Substitutions in a minibinder against a Nitrosomonas protein

A tryptophan on one of the target's helices was the most distinctive residue of the site, surrounded in the starting model by side chains from two binder helices. The target was the large polyvalent protein associated domain-containing protein from Nitrosomonas, possibly represented here by a single domain, and the binder was a helical minibinder of 73 residues. All structures and binding effects came from computation, not from experiment.

Target sequence: MEKKLSPHAAAAQAIRSELKKLGVKAKVTSERFSMGNAVTVYLEDINPAMMEAIKEITSKYQFGTFRAMEDYYDMNNVIHDIPQVKYVHVSNRPSAAMKDKISQALMATKYPGFDTAQPWEVSELVHNYFRNEQFWKEHLAA

Starting binder sequence: SKKFRDALEFTFDMLLGGVYNNIRSAGELREFAAMQIADFREAAKDEATPEEMRKAVEQIEQLVEKLLKRYEQ

Modelled complex:
């Protein structure tokens, strides 16, 4: 009679609902694989302060963490009243326009090595400033 | 090609966003990176020669190796 969502589909739906209430545009996908399940949240041009609010929301939906020193997955965040998954991935991507703004700011400062950096190195540098709260206030705030 | 470049840049953004937003261990990063490389290969399979694909994956792997150092203690 009623359709029952898998845990990963239910978690994705709950996250979509919470982010919508926050006014955040997000793409949320979910998947199951042999070693567990995951929800991935795709964000674009989210400022650092809002990212903190989003992380607080999304972290509720992951029921544990991997403990590298002890080599096991510790189920240390189980909440029986909400759908949870093994992994919640959150990605905040700068748009092309945002990358241009950051790149222009970096070129204006004549950042050493910018003109010889490999593509992945340029991306790393852009992201370093993209997540910096002070840089946002000075250069990226509308 | 534009699609190939866009797919590669998307992959860099996913890895960088993940590490700085919520990936908490080297093990999680390795699993996430494997998924990102697989997605990149599928997205770009008709947009690159085998040589171009291999070189792009090498760049992705270089980024992953750099990011893994973040989890060394």
């Amino acid at each position: 009679m009623e359709k029952k969502l898998s845990p990963h589909a239910a978690a994705a739906q709950a996250i979509r609902s919470e982010l919508k209430k926050l006014g955040v545009k997000a793409k949320v996908t979910s998947e199951r694989f042999s070693m567990g399940n995951a929800v991935t949240v795709y964000l674009e041009d989210i400022n650092p302060a809002m990212m903190e609010a989003i992380k607080e929301i999304t972290s509720k939906y992951q029921f544990g963490t991997f403990r590298a020193m002890e080599d096991y997955y510790d189920m240390n965040n189980v909440i029986h009243d909400i759908p949870q998954v093994k992994y919640v991935h959150v990605s905040n991507r700068p748009s092309a326009a945002m990358k241009d703004k950051i790149s222009q700011a970096l070129m204006a400062t004549k950042y050493p090595g910018f003109d010889t950096a490999q593509p992945w190195e340029v991306s790393e540098l852009v992201h370093n400033y993209f997540r910096n709260e002070q840089f946002w206030k000075e250069h990226l705030a509308a | 090609s534009k699609k190939f470049r866009d797919a590669l840049e998307f992959t860099f953004d996913m890895l960088l966003g993940g590490v700085y937003n919520n990936i908490r261990s080297a093990g999680e990063l390795r699993e996430f990176a494997a998924m990102q490389i697989a997605d990149f290969r599928e997205a770009a399979k008709d947009e690159a020669t085998p040589e171009e694909m291999r070189k792009a994956v090498e760049q992705i792997e270089q980024l992953v190796e750099k990011l893994l150092k973040r989890y060394e203690q």

The site had a helical side, which included the tryptophan, target W120, and a strand side, which included target Y42 and Y87 through R93. Binder helix 1 spanned both sides, helix 2 lay near the strands, and helix 3 covered the tryptophan. Each round made substitutions in the reference, meaning the best binder so far, and was compared with it.

Round 1. F10R/E28Y made predicted binding much weaker. In the starting binder, F10 on helix 1 rested against target Y42 and R93, and E28 on helix 2 lay against target Y87. The variant could not be placed reliably, so its contacts were unknown. An arginine beside target R93 may have been repelled, but the effects of the two substitutions could not be separated.

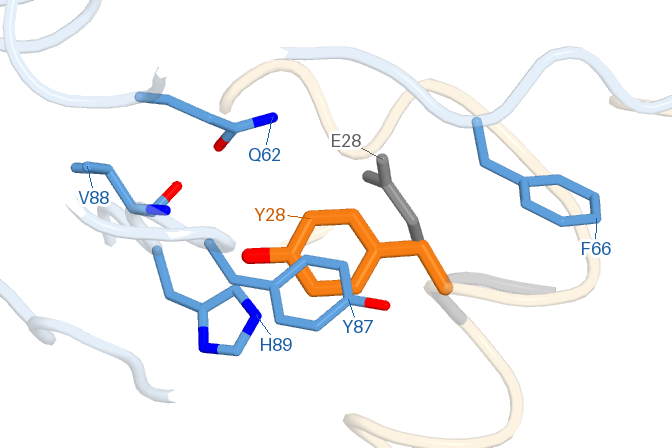
E28Y is overlaid on the earlier design's pose near target F66, Y87 and H89, with the old side chain gray, the new one orange and target residues blue. Throughout, dashed lines are the polar contacts of just the one model drawn; the text counts only contacts that most of the models share.

Round 2. N22H was predicted to bind far worse. Binder N22, toward the end of helix 1, had hydrogen-bonded to the backbone of target V88 and V90 and touched target H89. With histidine there, no dependable binding arrangement emerged. The small asparagine amide can both donate and accept hydrogen bonds along a strand, and the bulkier ring probably could not reproduce that geometry.

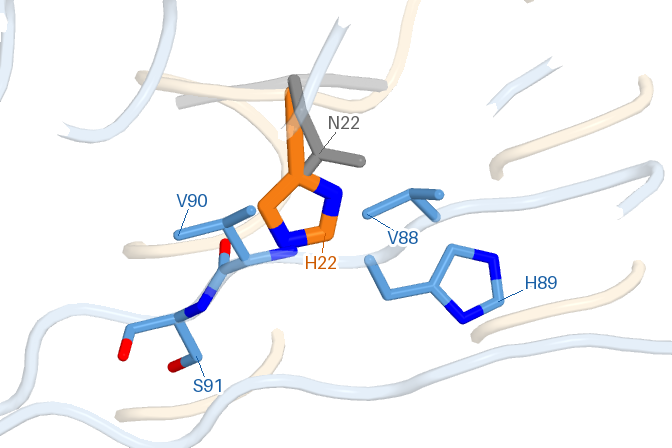
N22H is superimposed on the earlier pose beside target V88, H89, V90 and S91.

Round 3. M14Q left predicted binding about the same and was not kept. On binder helix 1, methionine had contacted target Y42 and S91, whereas glutamine hydrogen-bonded to that serine. Elsewhere, binder R24, E31 and F32 lost their contacts with target T65, Y87 and H89, respectively. The new polar interaction may have roughly offset these losses.

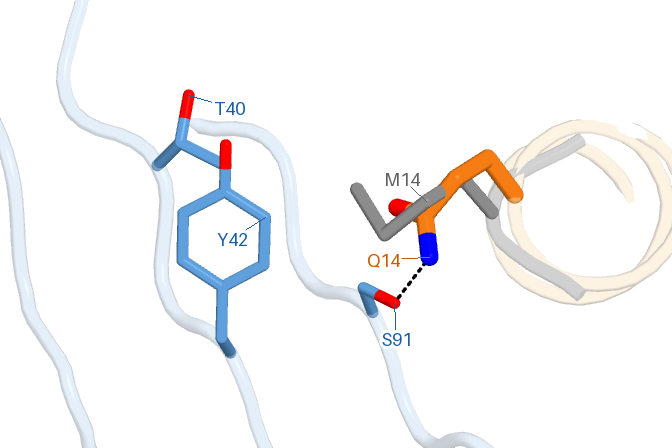
M14Q is shown with target T40, Y42 and S91.

Round 4. F10L/M14H underperformed in silico. Binder L10 still touched target R93 but no longer reached target Y42, while binder H14 lay against that tyrosine and made a backbone hydrogen bond to target S91. Binder Y20 and N21 gained contacts, but binder D13 lost its close packing with target H127, and binder E31 its hydrogen bond to target Y87. Leucine may have been a poor replacement for the broad phenylalanine ring, although neither substitution was tested alone.

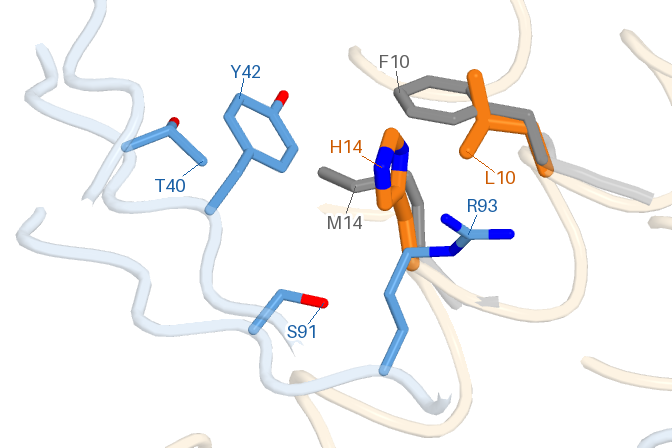
M14H and F10L appear beside target Y42, S91 and R93.

Round 5. G17N was predicted to strengthen binding, and the variant became the reference. The glycine in binder helix 1 had only grazed target V90, S91, N92 and H127. Asparagine settled against target S91 and N92 and hydrogen-bonded to the backbone of the latter. Binder Y20 and N21 gained hydrogen bonds to target N128 and K55, respectively, while binder M14, N22 and E31 gave up contacts with target S91, V88 and Y87. The side chain probably filled space that glycine had left empty beside the strand.

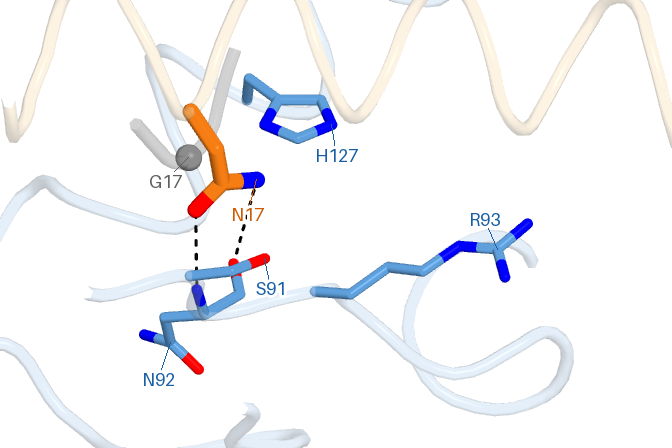
G17N is shown among target S91, N92, R93 and H127.

Round 6. With Y20H/Q59R, predicted binding was much weaker. Binder Y20 had hydrogen-bonded to target N128 and leaned on target R131, while Q59 on binder helix 3 had contacted target P119 and W120 and bonded to the tryptophan's backbone. The variant's position on the target was uncertain. Histidine's shorter reach, arginine's added length and charge, or both may have disturbed the helical side of the site.

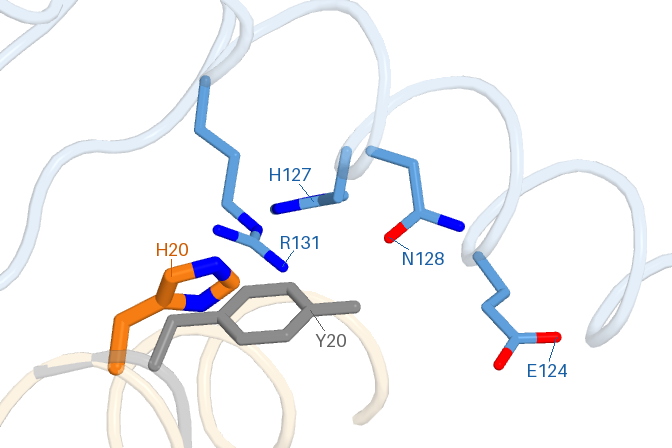
Y20H is laid onto the earlier pose near target H127, N128 and R131.

Round 7. E9A/Y20M/L63Y underperformed by a wide margin in silico. The substitutions removed the carboxylate that paired binder E9 with target K99, took away the tyrosine that bonded to target N128, and enlarged binder L63 where it met target W120. No trustworthy complex was obtained, so lost polar interactions and crowding at the tryptophan both remained possible causes.

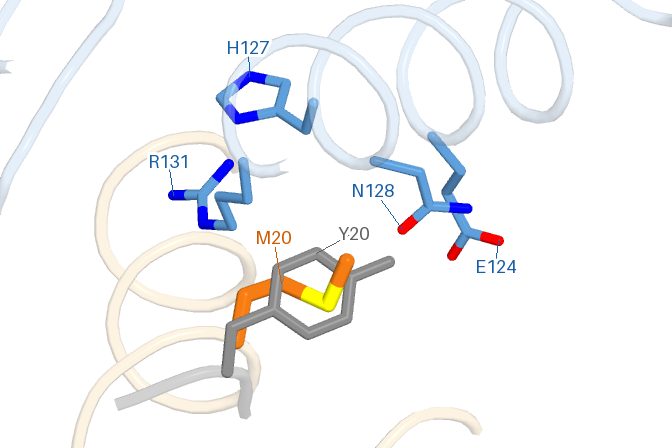
Y20M is shown with target E124, H127, N128 and R131.

Round 8. Y20M/N22M was predicted to weaken binding greatly. In the reference, binder Y20 hydrogen-bonded to target N128, and binder N22 to the backbone of target V90. A methionine side chain is poorly suited to either role, which plausibly explained the result, but the variant's placement was too uncertain to show new contacts.

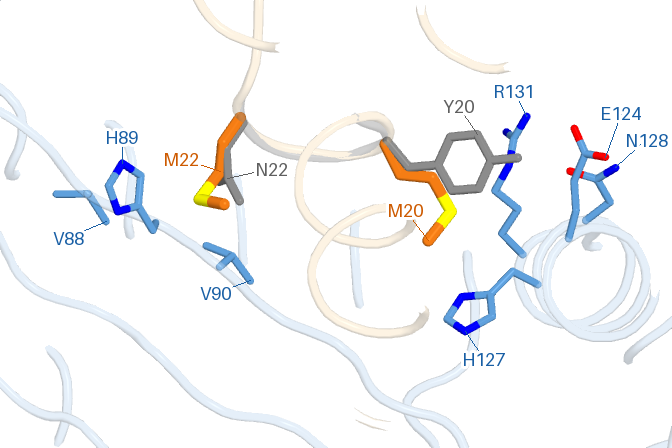
N22M and Y20M are overlaid on the earlier pose with target H89, V90, N128 and R131.

Round 9. Predicted binding was far weaker for F12D/L16V. On binder helix 1, F12 had nestled against target P119, W120 and S123, and L16, a turn away, against target S123, E124 and H127. The variant had no well-defined bound position. Aspartate would be costly to bury against proline and tryptophan, and valine is shorter and less favorable in helices than leucine, so either could have contributed.

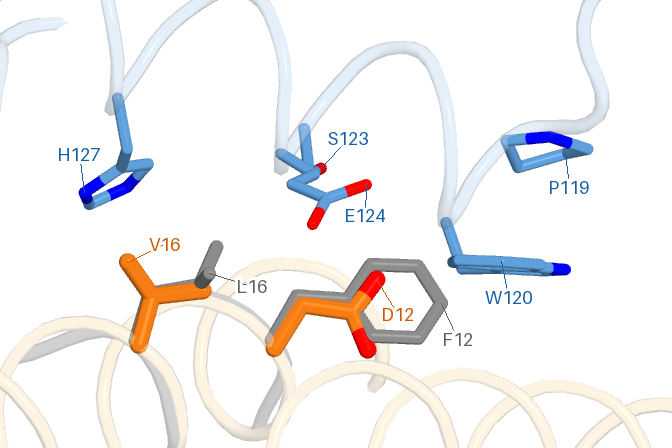
F12D and L16V are superimposed on the earlier pose beside target P119, W120, S123 and H127.

Round 10. N17V made no appreciable difference to predicted binding, and the reference kept asparagine. Valine touched target S91 and R93 but lacked the hydrogen bond to the backbone of target N92, and binder N21 lost its hydrogen bond to target K55. This suggested that the gain over glycine owed more to having a modest side chain at position 17 than to those hydrogen bonds.

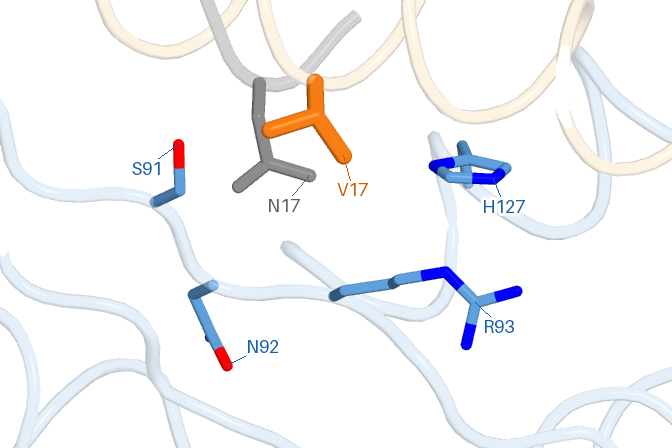
N17V appears among target S91, N92, R93 and H127.

Round 11. F10E/D13W/S25W was predicted to bind much worse. Binder E10 formed a salt bridge with target R93, where phenylalanine had rested, and W25 in the binder loop reached target F66 and A68, where serine had made little contact. Binder W13 lay against target P94, K99, V126 and H127, but lacked aspartate's salt bridges to target R93 and K99 and its hydrogen bond to target H127. The added bulk may have failed to compensate for that charged network, although no substitution was isolated.

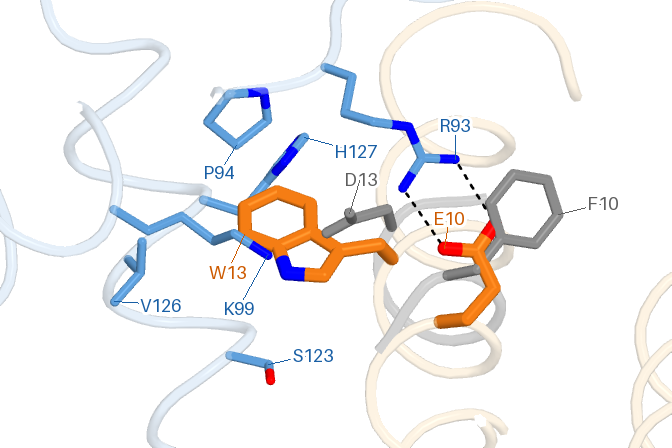
D13W and F10E are shown with target R93, P94, K99 and H127.

Round 12. M14Q/K66H outperformed the reference in silico, and both substitutions were carried forward. Binder M14 no longer had a steady target contact, whereas Q14 hydrogen-bonded to target S91. On binder helix 3, H66 stayed against target W120 and E124, replacing lysine's salt bridge to the glutamate with a hydrogen bond. Binder N21 gained a bond to the backbone of target V90, and binder Q59 lost its packing with the tryptophan. A histidine ring may have suited this aromatic neighbor. However, M14Q had been neutral only in a binder lacking N17, so K66H could not take sole credit.

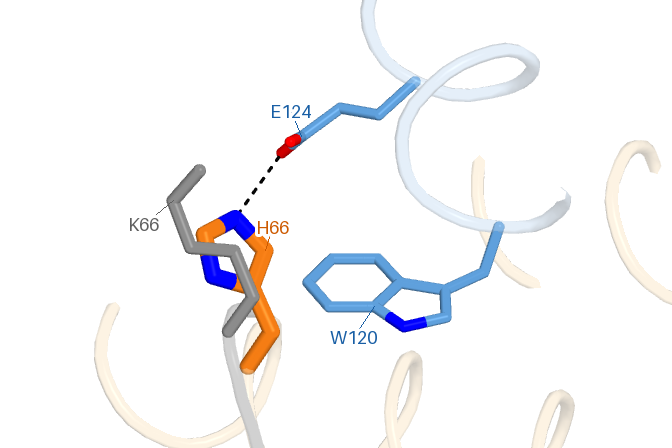
K66H is shown beside target W120 and E124.

Round 13. Y20Q weakened predicted binding. Glutamine still touched target R131 and hydrogen-bonded to it, but tyrosine's bond to target N128 was gone. Binder Q14 and N21 lost their hydrogen bonds to the target strand, while binder R70 formed a salt bridge with target E124 and approached the like charge of target R131. A flexible amide apparently could not replace the flat surface and reach of tyrosine.

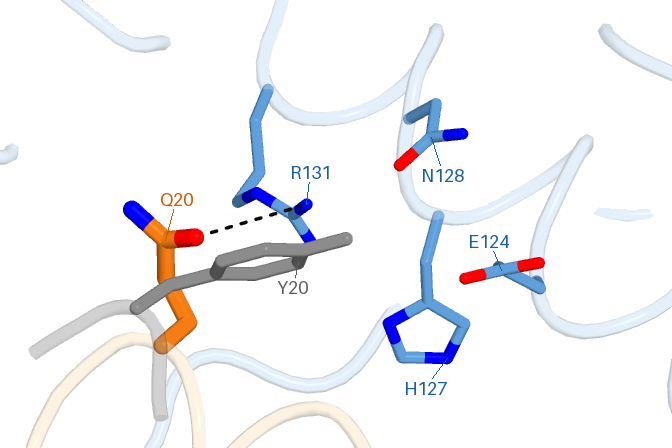
Y20Q appears with target E124, H127, N128 and R131.

Round 14. F12V/D13T/N22L underperformed severely in silico. The binder lost the aromatic ring beside target W120, the negative charge between target R93 and K99, and the amide that bonded to the backbone of target V90. No reliable arrangement was found for the variant, and the damage could not be apportioned among these helix 1 positions.

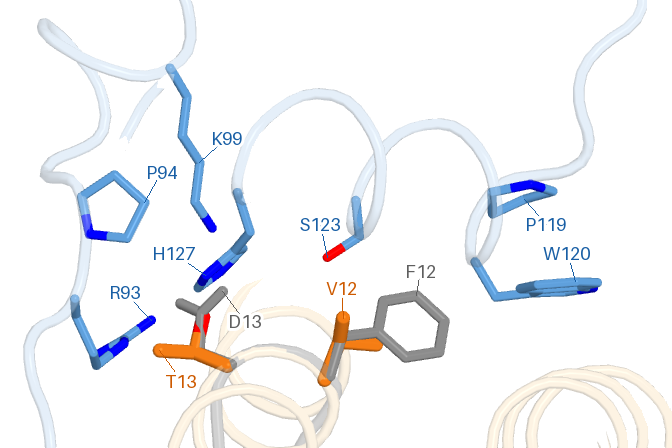
D13T and F12V are laid onto the earlier pose near target R93, K99, P119 and W120.

Round 15. For F12P/L16A/Q62H, predicted binding was much weaker. Binder F12 and L16 had covered the target helix between P119 and H127, and binder Q62 had touched and hydrogen-bonded to target W120. New contacts could not be assigned with confidence. Proline may have distorted helix 1 and alanine offered little nonpolar surface, while the effect of histidine remained unresolved.

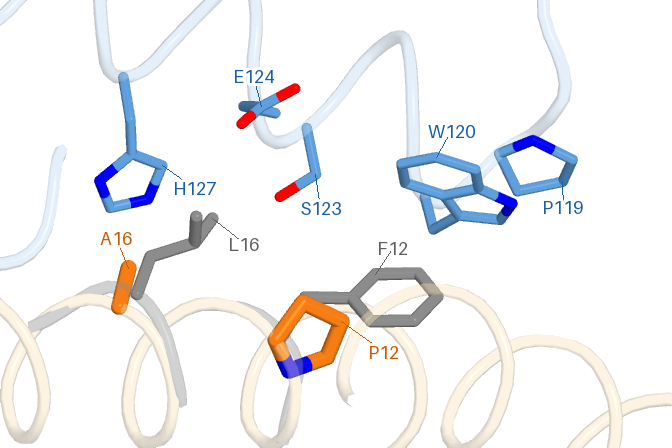
L16A and F12P are overlaid on the earlier pose with target P119, W120, S123 and H127.

Round 16. D13Y/N17Y/N22S was predicted to weaken binding sharply. Binder D13 had paired with target R93 and K99, while binder N17 and N22 had bonded to the backbone of target N92 and V90, respectively. The modelled complex was too uncertain to interpret. Loss of the charge, crowding by the tyrosines and serine's shorter reach were all plausible causes.

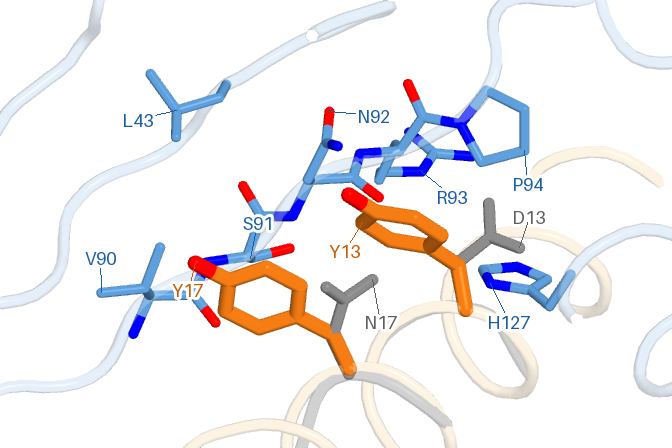
D13Y and N17Y are superimposed on the earlier pose among target S91, N92, R93 and H127.

Round 17. M35R/D39K/E42D was predicted to bind better and became the reference. None of the original residues, all on binder helix 2, had steadily touched the target. Binder R35 now lay against target F33 and binder K39 formed a salt bridge with target E31, while binder D42 made no lasting contact. Binder F10, S25 and F32 also gained contacts with target Y42, F66 and H89, respectively. Extending the interface across the strands, with a positive charge facing the glutamate, probably helped, although the substitutions were only tested together.

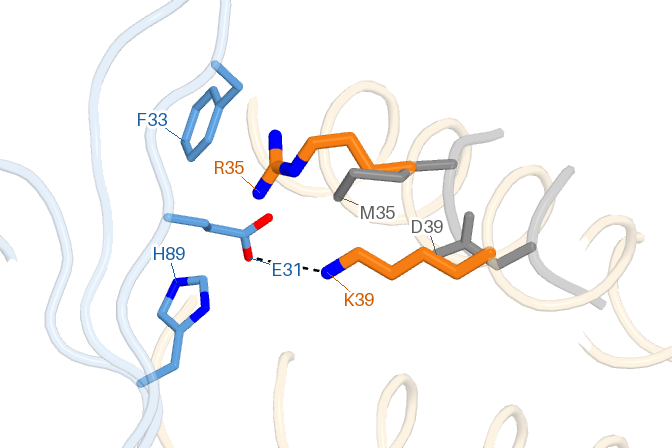
M35R and D39K are shown with target E31, F33 and H89.

The best design overall was that of round 17, which carried M14Q/G17N/M35R/D39K/E42D/K66H. It was predicted to bind far better than the starting binder, and its interface was modelled with confidence.

Final binder sequence: SKKFRDALEFTFDQLLNGVYNNIRSAGELREFAARQIAKFRDAAKDEATPEEMRKAVEQIEQLVEHLLKRYEQ

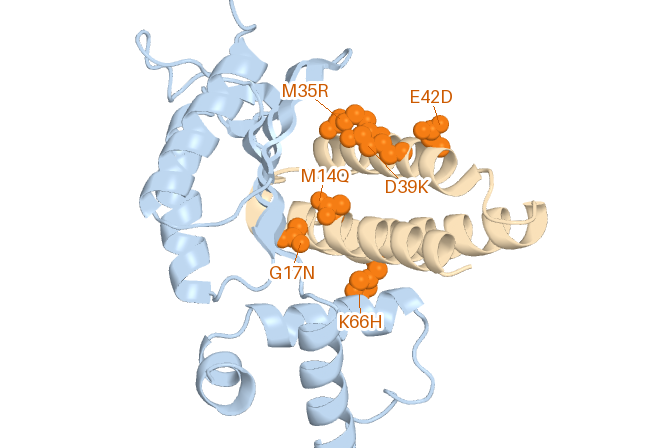
The whole final complex is shown with the target pale blue, the binder pale orange and the side chains that differ from the start as orange spheres.

Overall, the predictions favored a binder whose first helix joined the two sides of the site. Single substitutions gave the clearest evidence, supporting asparagine at binder position 22 against the strand backbone, tyrosine at 20 beside target N128 and R131, and a modest side chain such as asparagine or valine at 17. Combined substitutions suggested, less directly, keeping aspartate at 13 between target R93 and K99, phenylalanine at 10 against target Y42 and R93, and large nonpolar residues at 12 and 16 against the target helix.

Around this core, the predictions favored binder Q14 together with H66, facing target S91 and W120, respectively, and binder R35 and K39, introduced with D42, facing target F33 and E31. Binder Q59, Q62 and L63 remained around the tryptophan, though none was tested alone. The predictions disfavored glycine at 17, glutamine at 20 and histidine at 22, along with combinations that removed the charge at 13 or put charged residues, smaller side chains or proline at positions 10, 12 and 16.